Changes to a minibinder against a Mortierellaceae cystatin domain-containing protein

The starting design was a helical minibinder of 94 residues, modelled with its second and third helices against a cystatin domain-containing protein from Mortierellaceae. All structures and binding outcomes below were computed, and none was measured.

Target sequence: MAHPVTQRRALPGGIKPRVTVIDAAHPLSTLDPGLDAILVDLTPKILENYRKAKHMNSAESHEIVFVPVEFTTQVVAGTNYYVKLLVEDECHDHNKSAKEYVHIRIFSQTWTKTVQLTGFSANKHAADSLQDAIDTVAEGIASCD

Starting binder sequence: MRQEIRANERKLRELERAMREFIAARPSDLEYAERRLRQFLKKLAELDYILEQLGEEASEEERREIERLLRRIRRWKRIIRGELRRVRRRRAAQ

Backbone model:
Amino acid sequence: MAHPVTQRRALPGGIKPRVTVIDAAHPLSTLDPGLDAILVDLTPKILENYRKAKHMNSAESHEIVFVPVEFTTQVVAGTNYYVKLLVEDECHDHNKSAKEYVHIRIFSQTWTKTVQLTGFSANKHAADSLQDAIDTVAEGIASCD
Amino acid sequence: MRQEIRANERKLRELERAMREFIAARPSDLEYAERRLRQFLKKLAELDYILEQLGEEASEEERREIERLLRRIRRWKRIIRGELRRVRRRRAAQ
């Protein structure tokens, strides 16, 4: 087993983090107002990564909206957020296509005012568990430009 | 459940009023207009998701009411996306 940045492994002992569901009774602004604000700030970067992943050459002007539906946190000299975002794209909405999601990882360290998109993984479905995908999103960190 | 449906219907009514007022005002600041339209669309998408989640747990009667609200939301999404395209075309022409 390599020790690349060993701190990038999932929770010690293989314990999966608890996923927080964002719903009508528990909106993100109540659950984690900090994450709510972070997602606003990172939207351009999330969109950039999404467009690269989807090879979107001709769709530069249409609006893509990311709706956070689940997240989990990990304490790491700051906070890692792992977020499942519903992709609202004009093509999907009008055709009532199957829902598409992305998984992202964000590193936040408030005392240094650091907020960084550190991982991105597209082409997810509702059944793709954020808990099972944590290592996959972590691997995406190295490739996130 | 019914309280949650009512609360989200109230949010939708407030949003509809704001969108109607915005469209009627026809703001000349195209950068501002684009930002506002994006905000409307985000809120509509959030309501759509929330109501769909409620519908998964709803009775048949409650689900019919939720579907009526979803149809209103989706109609507004089409309107707002149309307005957004118009504003973006005008900005590109500047």

The binder's second helix lay across the target's strands, with Leu41 on target Glu63 and Val65, and Tyr49 on target Val69 and Leu86. Basic residues of the third helix paired with target Glu63, Glu88, Glu90 and Asp93. Each trial altered the working design, meaning the best binder so far, and was judged against it. Changes came in groups, so no outcome could be assigned to one change alone.

Trial 1 changed glutamate 46 to glycine, glutamine 53 to aspartate and arginine 81 to tyrosine. Glu46 and Gln53 had grazed target Val67 and Ile22, respectively, while Arg81 had hydrogen-bonded to the backbone of target Glu63 and rested on Glu90. Predicted binding, given these changes, dropped. The binder shifted, Gly46 and Asp53 made no lasting contact, and Tyr81 lay against target Glu63 and Glu90 without the hydrogen bond. A neutral ring probably suited this acidic patch less well than arginine.

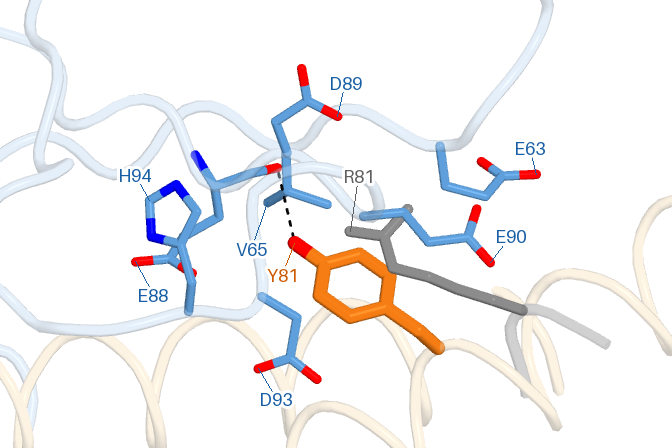
Arginine 81 to tyrosine near target Glu63, Glu88 and Glu90, with the old side chain gray, the new one orange and target residues blue. Each close-up shows one of several predicted models, with close polar atoms joined by dashes; the description keeps to bonds found in a majority of the models.

Trial 2 changed glutamate 4 to tyrosine, arginine 74 to alanine and arginine 88 to lysine. Only Arg88 had engaged the target, through the Ser61 backbone and a salt bridge to Glu63. With these changes, the binder was predicted to grip better, and it became the working design. Lys88 kept the bridge, Ala74 stayed clear, and Tyr4 settled on target Ala25. In the shifted pose, Asn8 hydrogen-bonded to the backbone of that alanine, and Lys11 reached target His26 and Pro27. Bringing the first helix onto this loop plausibly explained the gain.

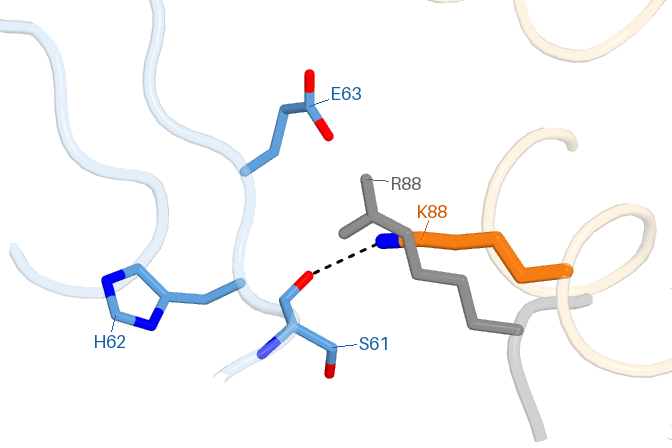
Arginine 88 to lysine beside target Ser61, His62 and Glu63.

Trial 3 changed glutamate 34 to leucine, lysine 43 to arginine and glutamine 53 to asparagine. Of these, only Gln53 had a steady partner, target Ile22. The predicted result was weaker binding. None of the new side chains held the target, and Asn8 and Lys11 left its loop as the binder moved. Asparagine may have been too short to reach Ile22.

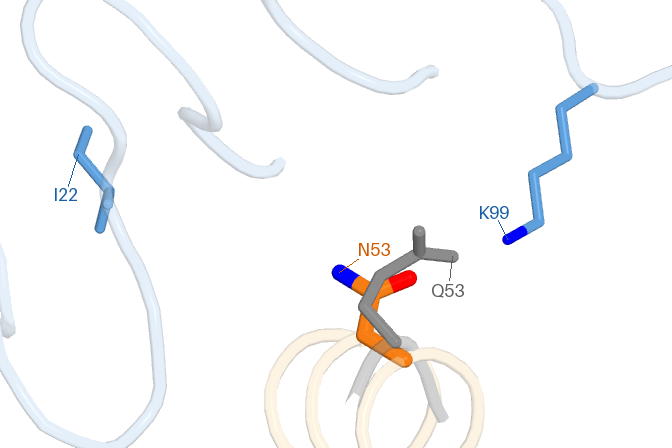
Glutamine 53 to asparagine, with target Ile22 and Lys99.

Trial 4 changed glutamate 52 to isoleucine, glutamine 53 to tyrosine and arginine 85 to glutamine. Glu52 had formed a salt bridge with target Lys99, Gln53 had leaned on target Ile22, and Arg85 had bridged to target Glu90. For this set, the model expected binding to fall sharply. The pose moved and all three positions lost contact, suggesting that charge pairing at both ends of the site mattered.

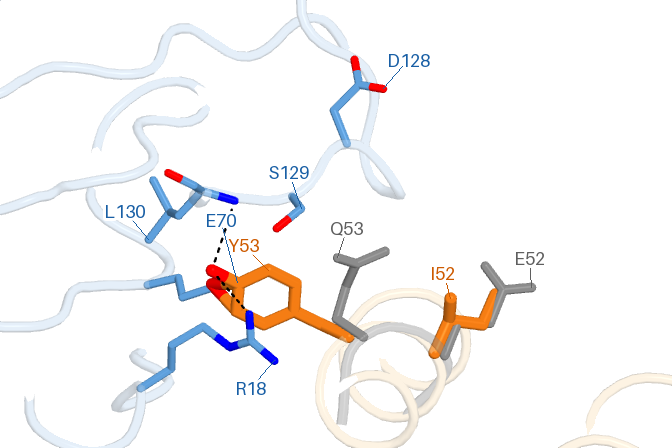
Glutamine 53 to tyrosine and glutamate 52 to isoleucine, with the old binder laid onto the new pose, near target Arg18, Glu70 and Asp128.

Trial 5 changed leucine 41 to serine, glutamate 52 to isoleucine and arginine 81 to tryptophan. Leu41 had brushed target Glu63 and Val65, Glu52 had paired with target Lys99, and Arg81 now bridged to target Glu88 while lying on Glu90. These changes were expected to weaken binding greatly. The model could not place the binder reliably, so no new contacts could be read. Removing both charged partners was a plausible cause.

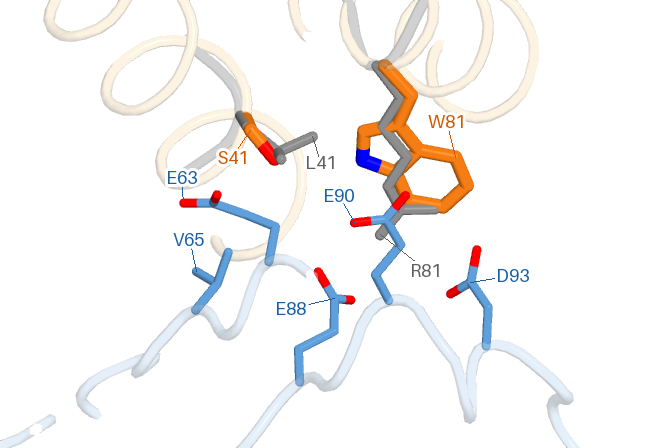
Arginine 81 to tryptophan and leucine 41 to serine, laid onto the earlier design's pose, near target Val65, Glu88 and Glu90.

Trial 6 changed asparagine 8 to aspartate, leucine 41 to alanine, alanine 45 to methionine and tyrosine 49 to phenylalanine. Asn8 had bonded to the target's Ala25 backbone, Leu41 and Ala45 had skimmed its strands around Val65, and Tyr49 had covered its Val21, Ile22, Val69 and Leu86. Modelled binding dropped steeply, and no trustworthy pose emerged. Aspartate lacks the amide hydrogen that asparagine can donate to a backbone carbonyl, which may have contributed.

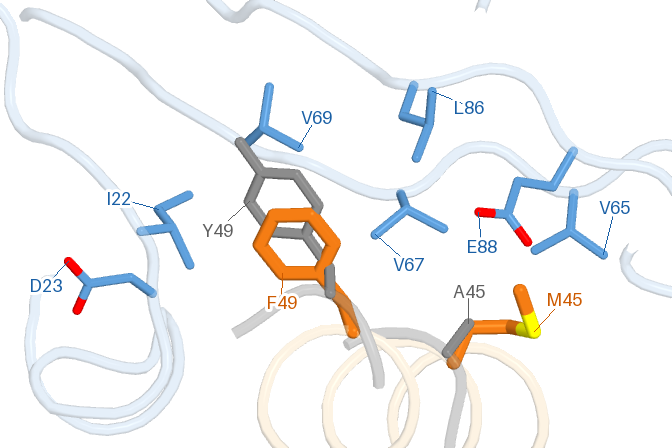
Tyrosine 49 to phenylalanine and alanine 45 to methionine, with target Val67, Val69 and Leu86.

Trial 7 changed lysine 11 to asparagine, glutamine 53 to asparagine and leucine 84 to tyrosine. Lys11 had hydrogen-bonded to target His26 and lain on Pro27, while Gln53 and Leu84 had touched target Ile22 and Glu63, respectively. With these changes, the binder was predicted to grip less well. All three positions disengaged, and Asn8 lost its backbone bond. A new salt bridge from Arg35 to target Asp41 apparently did not offset the looser hold on the loop.

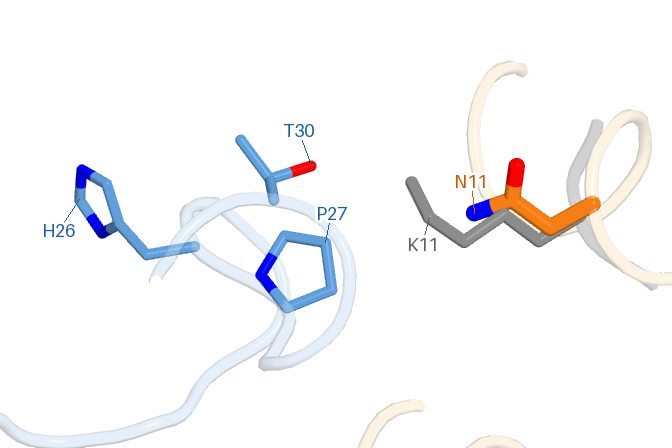
Lysine 11 to asparagine beside target His26, Pro27 and Thr30.

Trial 8 changed leucine 41 to glutamine, leucine 54 to tyrosine and arginine 81 to methionine. The leucines had only light contacts, Leu41 with target Glu63 and Val65 and Leu54 with target Ala25, whereas Arg81 bridged to target Glu88. The model predicted much weaker binding. Gln41 packed against target Val65, Tyr54 against Ala25, and Met81 against Glu63 and Glu90. The added packing seemingly could not replace the arginine's charge or the Asn8 backbone bond, which was also lost.

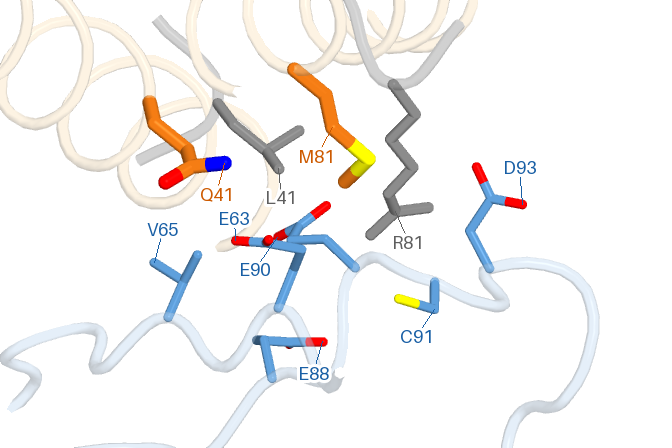
Arginine 81 to methionine and leucine 41 to glutamine, with target Glu63, Val65, Glu88 and Glu90.

Trial 9 changed arginine 38 to histidine, leucine 41 to phenylalanine, tyrosine 49 to tryptophan and arginine 81 to asparagine. Arg38 and Arg81 had paired with target Glu63 and Glu88, Leu41 had grazed target Val65, and Tyr49 had occupied the hydrophobic patch around target Val69. The model expected a large fall in binding and found no dependable pose. Lost positive charge and crowding by larger rings were both possible reasons.

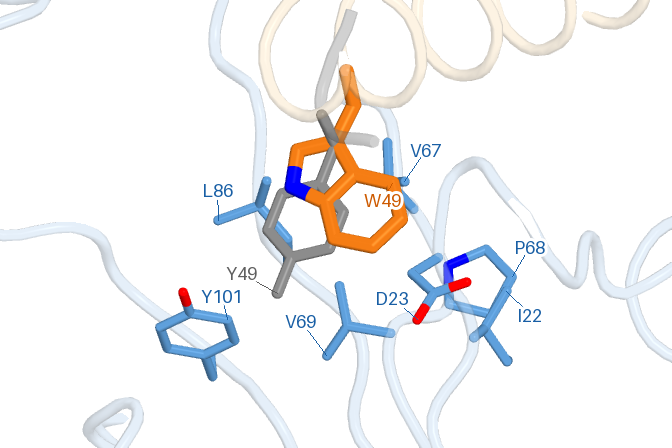
Tyrosine 49 to tryptophan among target Ile22, Val69, Leu86 and Tyr101.

Trial 10 changed lysine 11 to arginine, isoleucine 50 to asparagine and lysine 88 to alanine. Lys11 had held target His26 and Pro27, Ile50 had nestled against target Ala25, His26 and Pro27, and Lys88 had bridged to target Glu63. These changes were expected to weaken binding. In the shifted pose, Arg11 had no steady partner, Asn50 bonded to the target's Ala24 backbone, and Ala88 touched target His62. The new hydrogen bond was probably a poor exchange for isoleucine's nonpolar fit and the salt bridge.

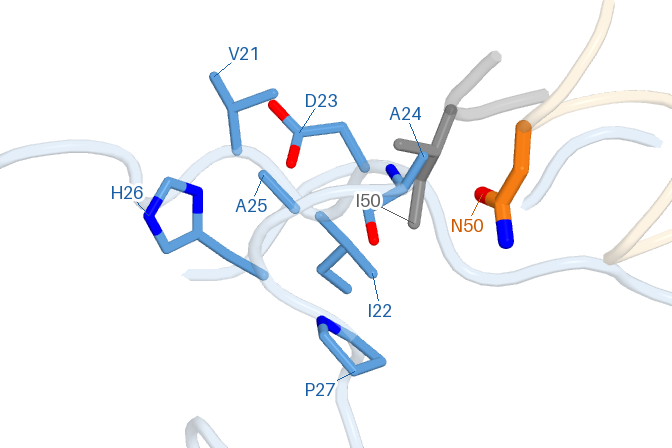
Isoleucine 50 to asparagine beside target Ala24, Ala25, His26 and Pro27.

Trial 11 changed lysine 11 to leucine, arginine 38 to lysine, lysine 42 to alanine and glutamate 52 to tryptophan. Lys11 had bonded to target His26, and the other three had formed salt bridges with target Glu63, Asp36 and Lys99, in that order. Computed binding dropped heavily. Leu11 lost contact, Lys38 and Ala42 made only slight contact, and Trp52 lay on target Lys99. Lys43 took over target Asp36, but the net loss of polar pairing probably dominated.

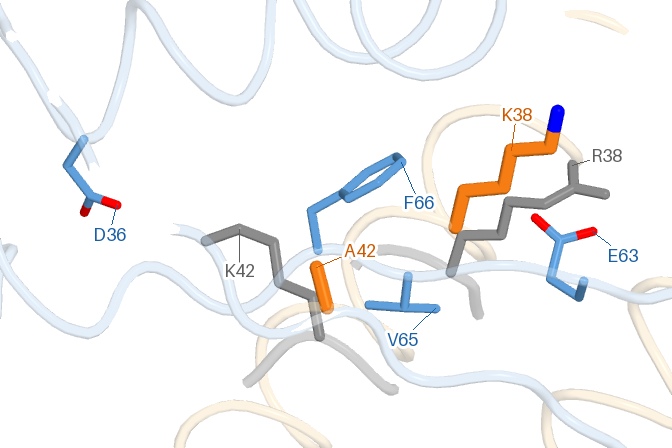
Lysine 42 to alanine and arginine 38 to lysine, with target Asp36, Glu63 and Val65.

Trial 12 changed alanine 45 to isoleucine, glutamate 46 to glutamine, tyrosine 49 to aspartate and isoleucine 50 to methionine. Ala45 had skimmed the target's strands, Glu46 had touched its Pro27 and Val67 while sitting near the like-charged Asp36, Tyr49 had covered its hydrophobic patch, and Ile50 had fitted its Ala25 loop. The binder was predicted to grip far less well. Ile45 gained packing, Gln46 bonded to the target's Pro68 backbone, and Asp49 turned to target Lys99 and Tyr101. However, Met50 only grazed target Asp23, and Tyr4, Asn8 and Lys11 lost their earlier holds. Placing a charge at the hydrophobic patch may have displaced the binder.

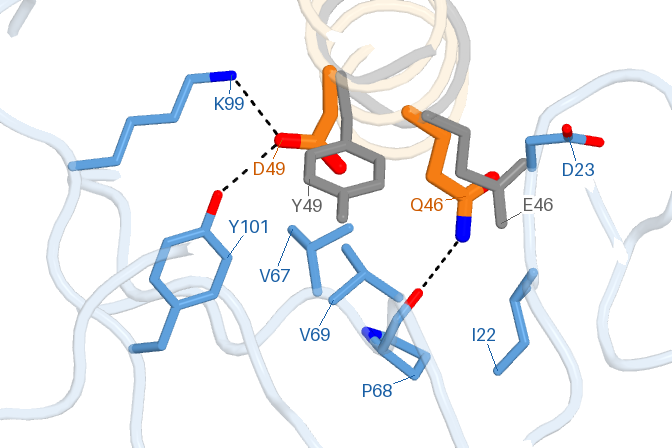
Glutamate 46 to glutamine and tyrosine 49 to aspartate, with the old binder laid onto the new pose, near target Pro68, Lys99 and Tyr101.

Trial 13 changed tyrosine 4 to valine, tyrosine 49 to histidine and glutamate 52 to isoleucine. Tyr4 had rested on target Ala25, Tyr49 on the patch around target Val69, and Glu52 had paired with target Lys99. The computed outcome was far weaker binding, with the binder's position left uncertain. A more polar ring at the patch and the missing acid may both have counted.

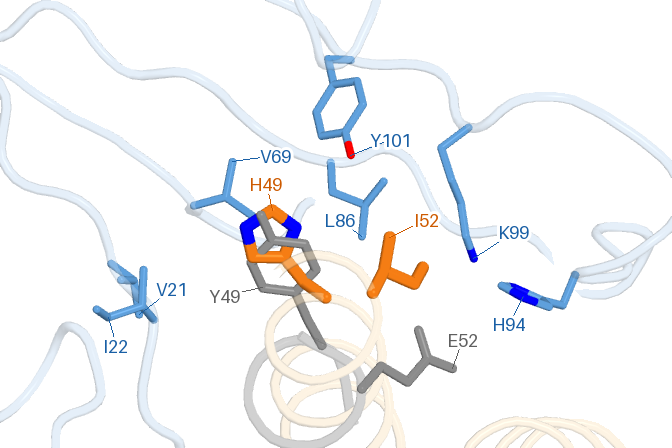
Tyrosine 49 to histidine and glutamate 52 to isoleucine, with target Val69, Leu86 and Lys99.

Trial 14 changed leucine 41 to isoleucine, lysine 42 to glutamate and arginine 81 to proline. Leu41 had brushed target Glu63 and Val65, while Lys42 and Arg81 had bridged to target Asp36 and Glu88. The model expected binding to fall a long way and gave no reliable placement. Glu42 would probably repel target Asp36, and proline tends to break a helix.

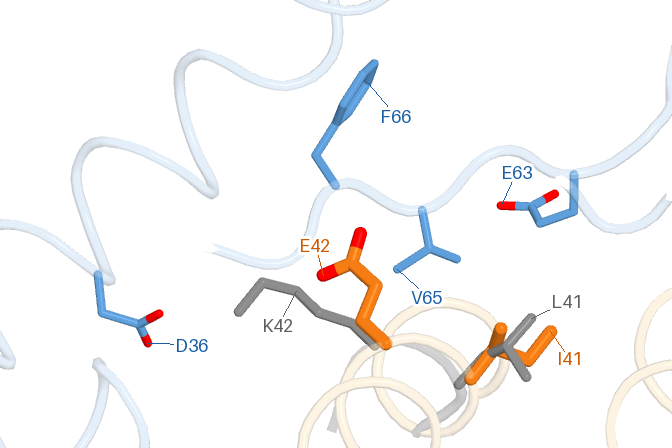
Lysine 42 to glutamate and leucine 41 to isoleucine, laid onto the earlier design's pose, near target Asp36, Glu63 and Val65.

Trial 15 changed lysine 11 to leucine, isoleucine 50 to valine, glutamate 52 to aspartate and arginine 81 to glutamine. Lys11 and Ile50 had shared target His26 and Pro27, while Glu52 and Arg81 had paired with target Lys99 and Glu88. These changes were expected to weaken binding severely. The binder adopted a different pose, with Leu11 on target Ala25, Val50 on target Asp23, and Gln81 bonded to the backbone of target Asp89 and His92. Asp52 kept its bridge, so the cost more likely came from the other positions.

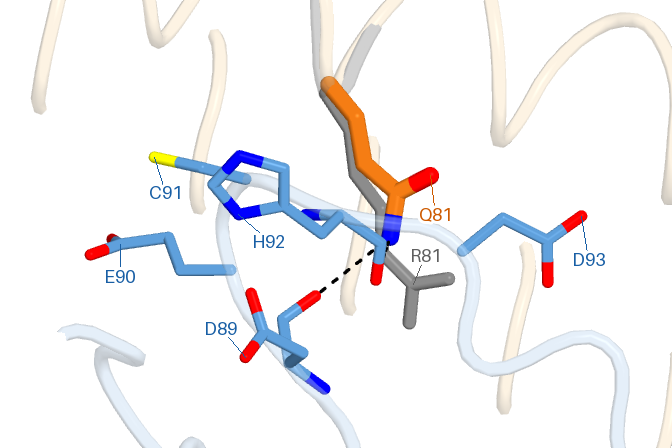
Arginine 81 to glutamine, with the old binder laid onto the new pose, beside target Asp89, Cys91 and His92.

Trial 16 changed lysine 42 to glycine, lysine 43 to arginine, tyrosine 49 to leucine and leucine 84 to isoleucine. Lys42 had bridged to target Asp36, Lys43 had been free, Tyr49 had covered the hydrophobic patch, and Leu84 had touched target Glu63. Predicted binding rose, and this variant became the working design. Arg43 took over target Asp36, while Gly42, Leu49 and Ile84 touched the target only lightly. Arg38 switched from target Glu63 to Glu90, and Glu46 bonded to the target's Leu28 backbone, no longer close to Asp36. Smaller side chains at 42 and 49 may have let the helix settle differently. Arg43 had found no partner in trial 3, so its role appeared to depend on the pose.

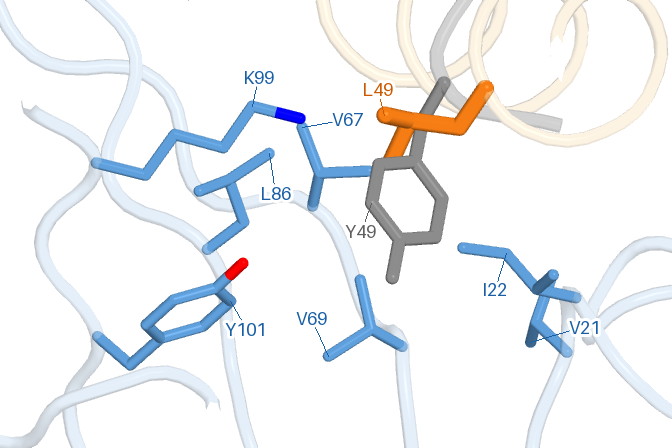
Tyrosine 49 to leucine among target Ile22, Val67, Val69 and Leu86.

Trial 17 changed lysine 11 to arginine, glycine 42 to alanine, arginine 43 to lysine and glycine 82 to serine. Lys11 now held target Pro27 and Ser29, Gly42 skimmed target Val65 and Val67, Arg43 paired with target Asp36, and Gly82 was free. With these changes, the binder was predicted to grip much less well. Arg11 bonded to target His26 and Thr30, Ala42 packed against target Val65, Lys43 kept the bridge, and Ser82 stayed clear. Arg38 lost target Glu90 and Leu47 lost target Pro27, but other bridges formed, and the contacts did not explain so large a decline.

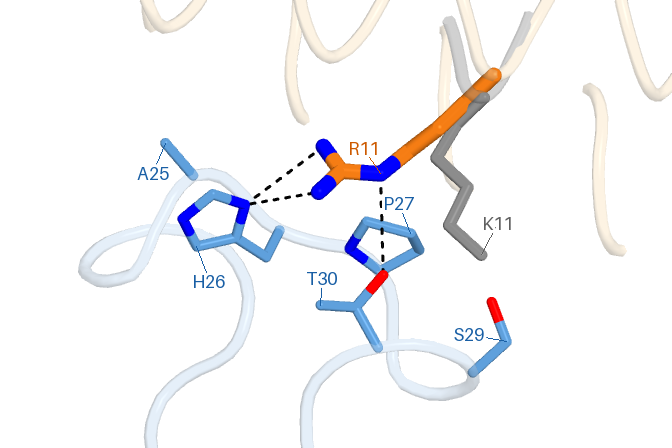
Lysine 11 to arginine beside target His26, Pro27, Ser29 and Thr30.

Trial 18 changed tyrosine 4 to glutamate, leucine 49 to phenylalanine and isoleucine 50 to threonine. Tyr4 had lain on target Ala25, Leu49 had lightly touched the hydrophobic patch, and Ile50 had packed against target Val21, Ala25, His26 and Pro27. The predicted result was much weaker binding. Phe49 sat on target Val69 and Leu86, but Glu4 scarcely reached Ala25, Thr50 lost contact, and Asn8 lost its backbone bond. Release of the target loop probably outweighed the salt bridges gained by the third helix.

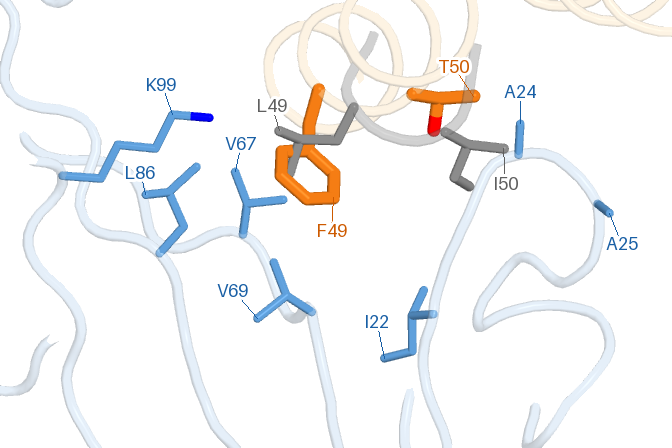
Leucine 49 to phenylalanine and isoleucine 50 to threonine, with target Ala25, Val69 and Leu86.

The best design overall came from trial 16 and retained the changes of trial 2. It carried Tyr4, Gly42, Arg43, Leu49, Ala74, Ile84 and Lys88. Its predicted binding was far better than that of the starting design, and its interface was modelled with confidence.

Final binder sequence: MRQYIRANERKLRELERAMREFIAARPSDLEYAERRLRQFLGRLAELDLILEQLGEEASEEERREIERLLRRIARWKRIIRGEIRRVKRRRAAQ

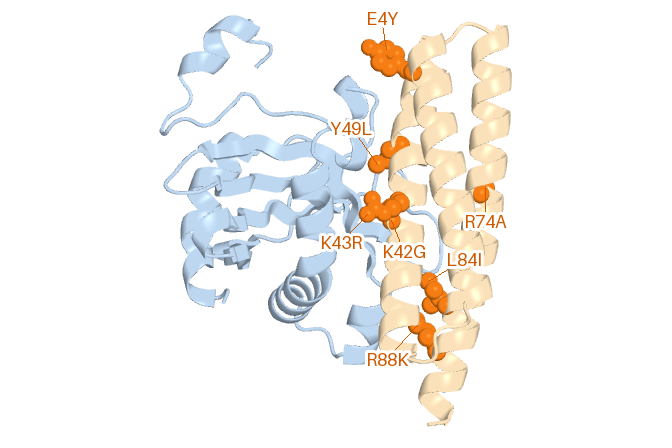
The whole final complex, with the target pale blue, the binder pale orange and side chains that differ from the start as orange spheres.

On this target, the predictions favored a firm hold on the stretch from Val21 to Ser29. The binder supplied it with an aromatic Tyr4, hydrogen bonds from Asn8, Lys11 and Glu46, nonpolar Leu47 and Ile50, and Gln53 against target Ile22. Over the target's strands, they favored Leu41, small residues at 42 and 45, and a moderately sized hydrophobic side chain at 49. They also favored complementary charges: binder Arg43 for target Asp36, Arg38 and Lys88 for target Glu90, Lys77 and Arg81 for target Asp93, and Glu52 for target Lys96 or Lys99. Every variant that replaced Lys11, Leu41, Ile50, Glu52, Gln53 or Arg81 was predicted to bind worse, although always alongside other changes. The predictions therefore argued against neutralizing the charged anchors, putting polar residues at 49 or 50, or gaining local contacts at the expense of the target's Ala25 loop.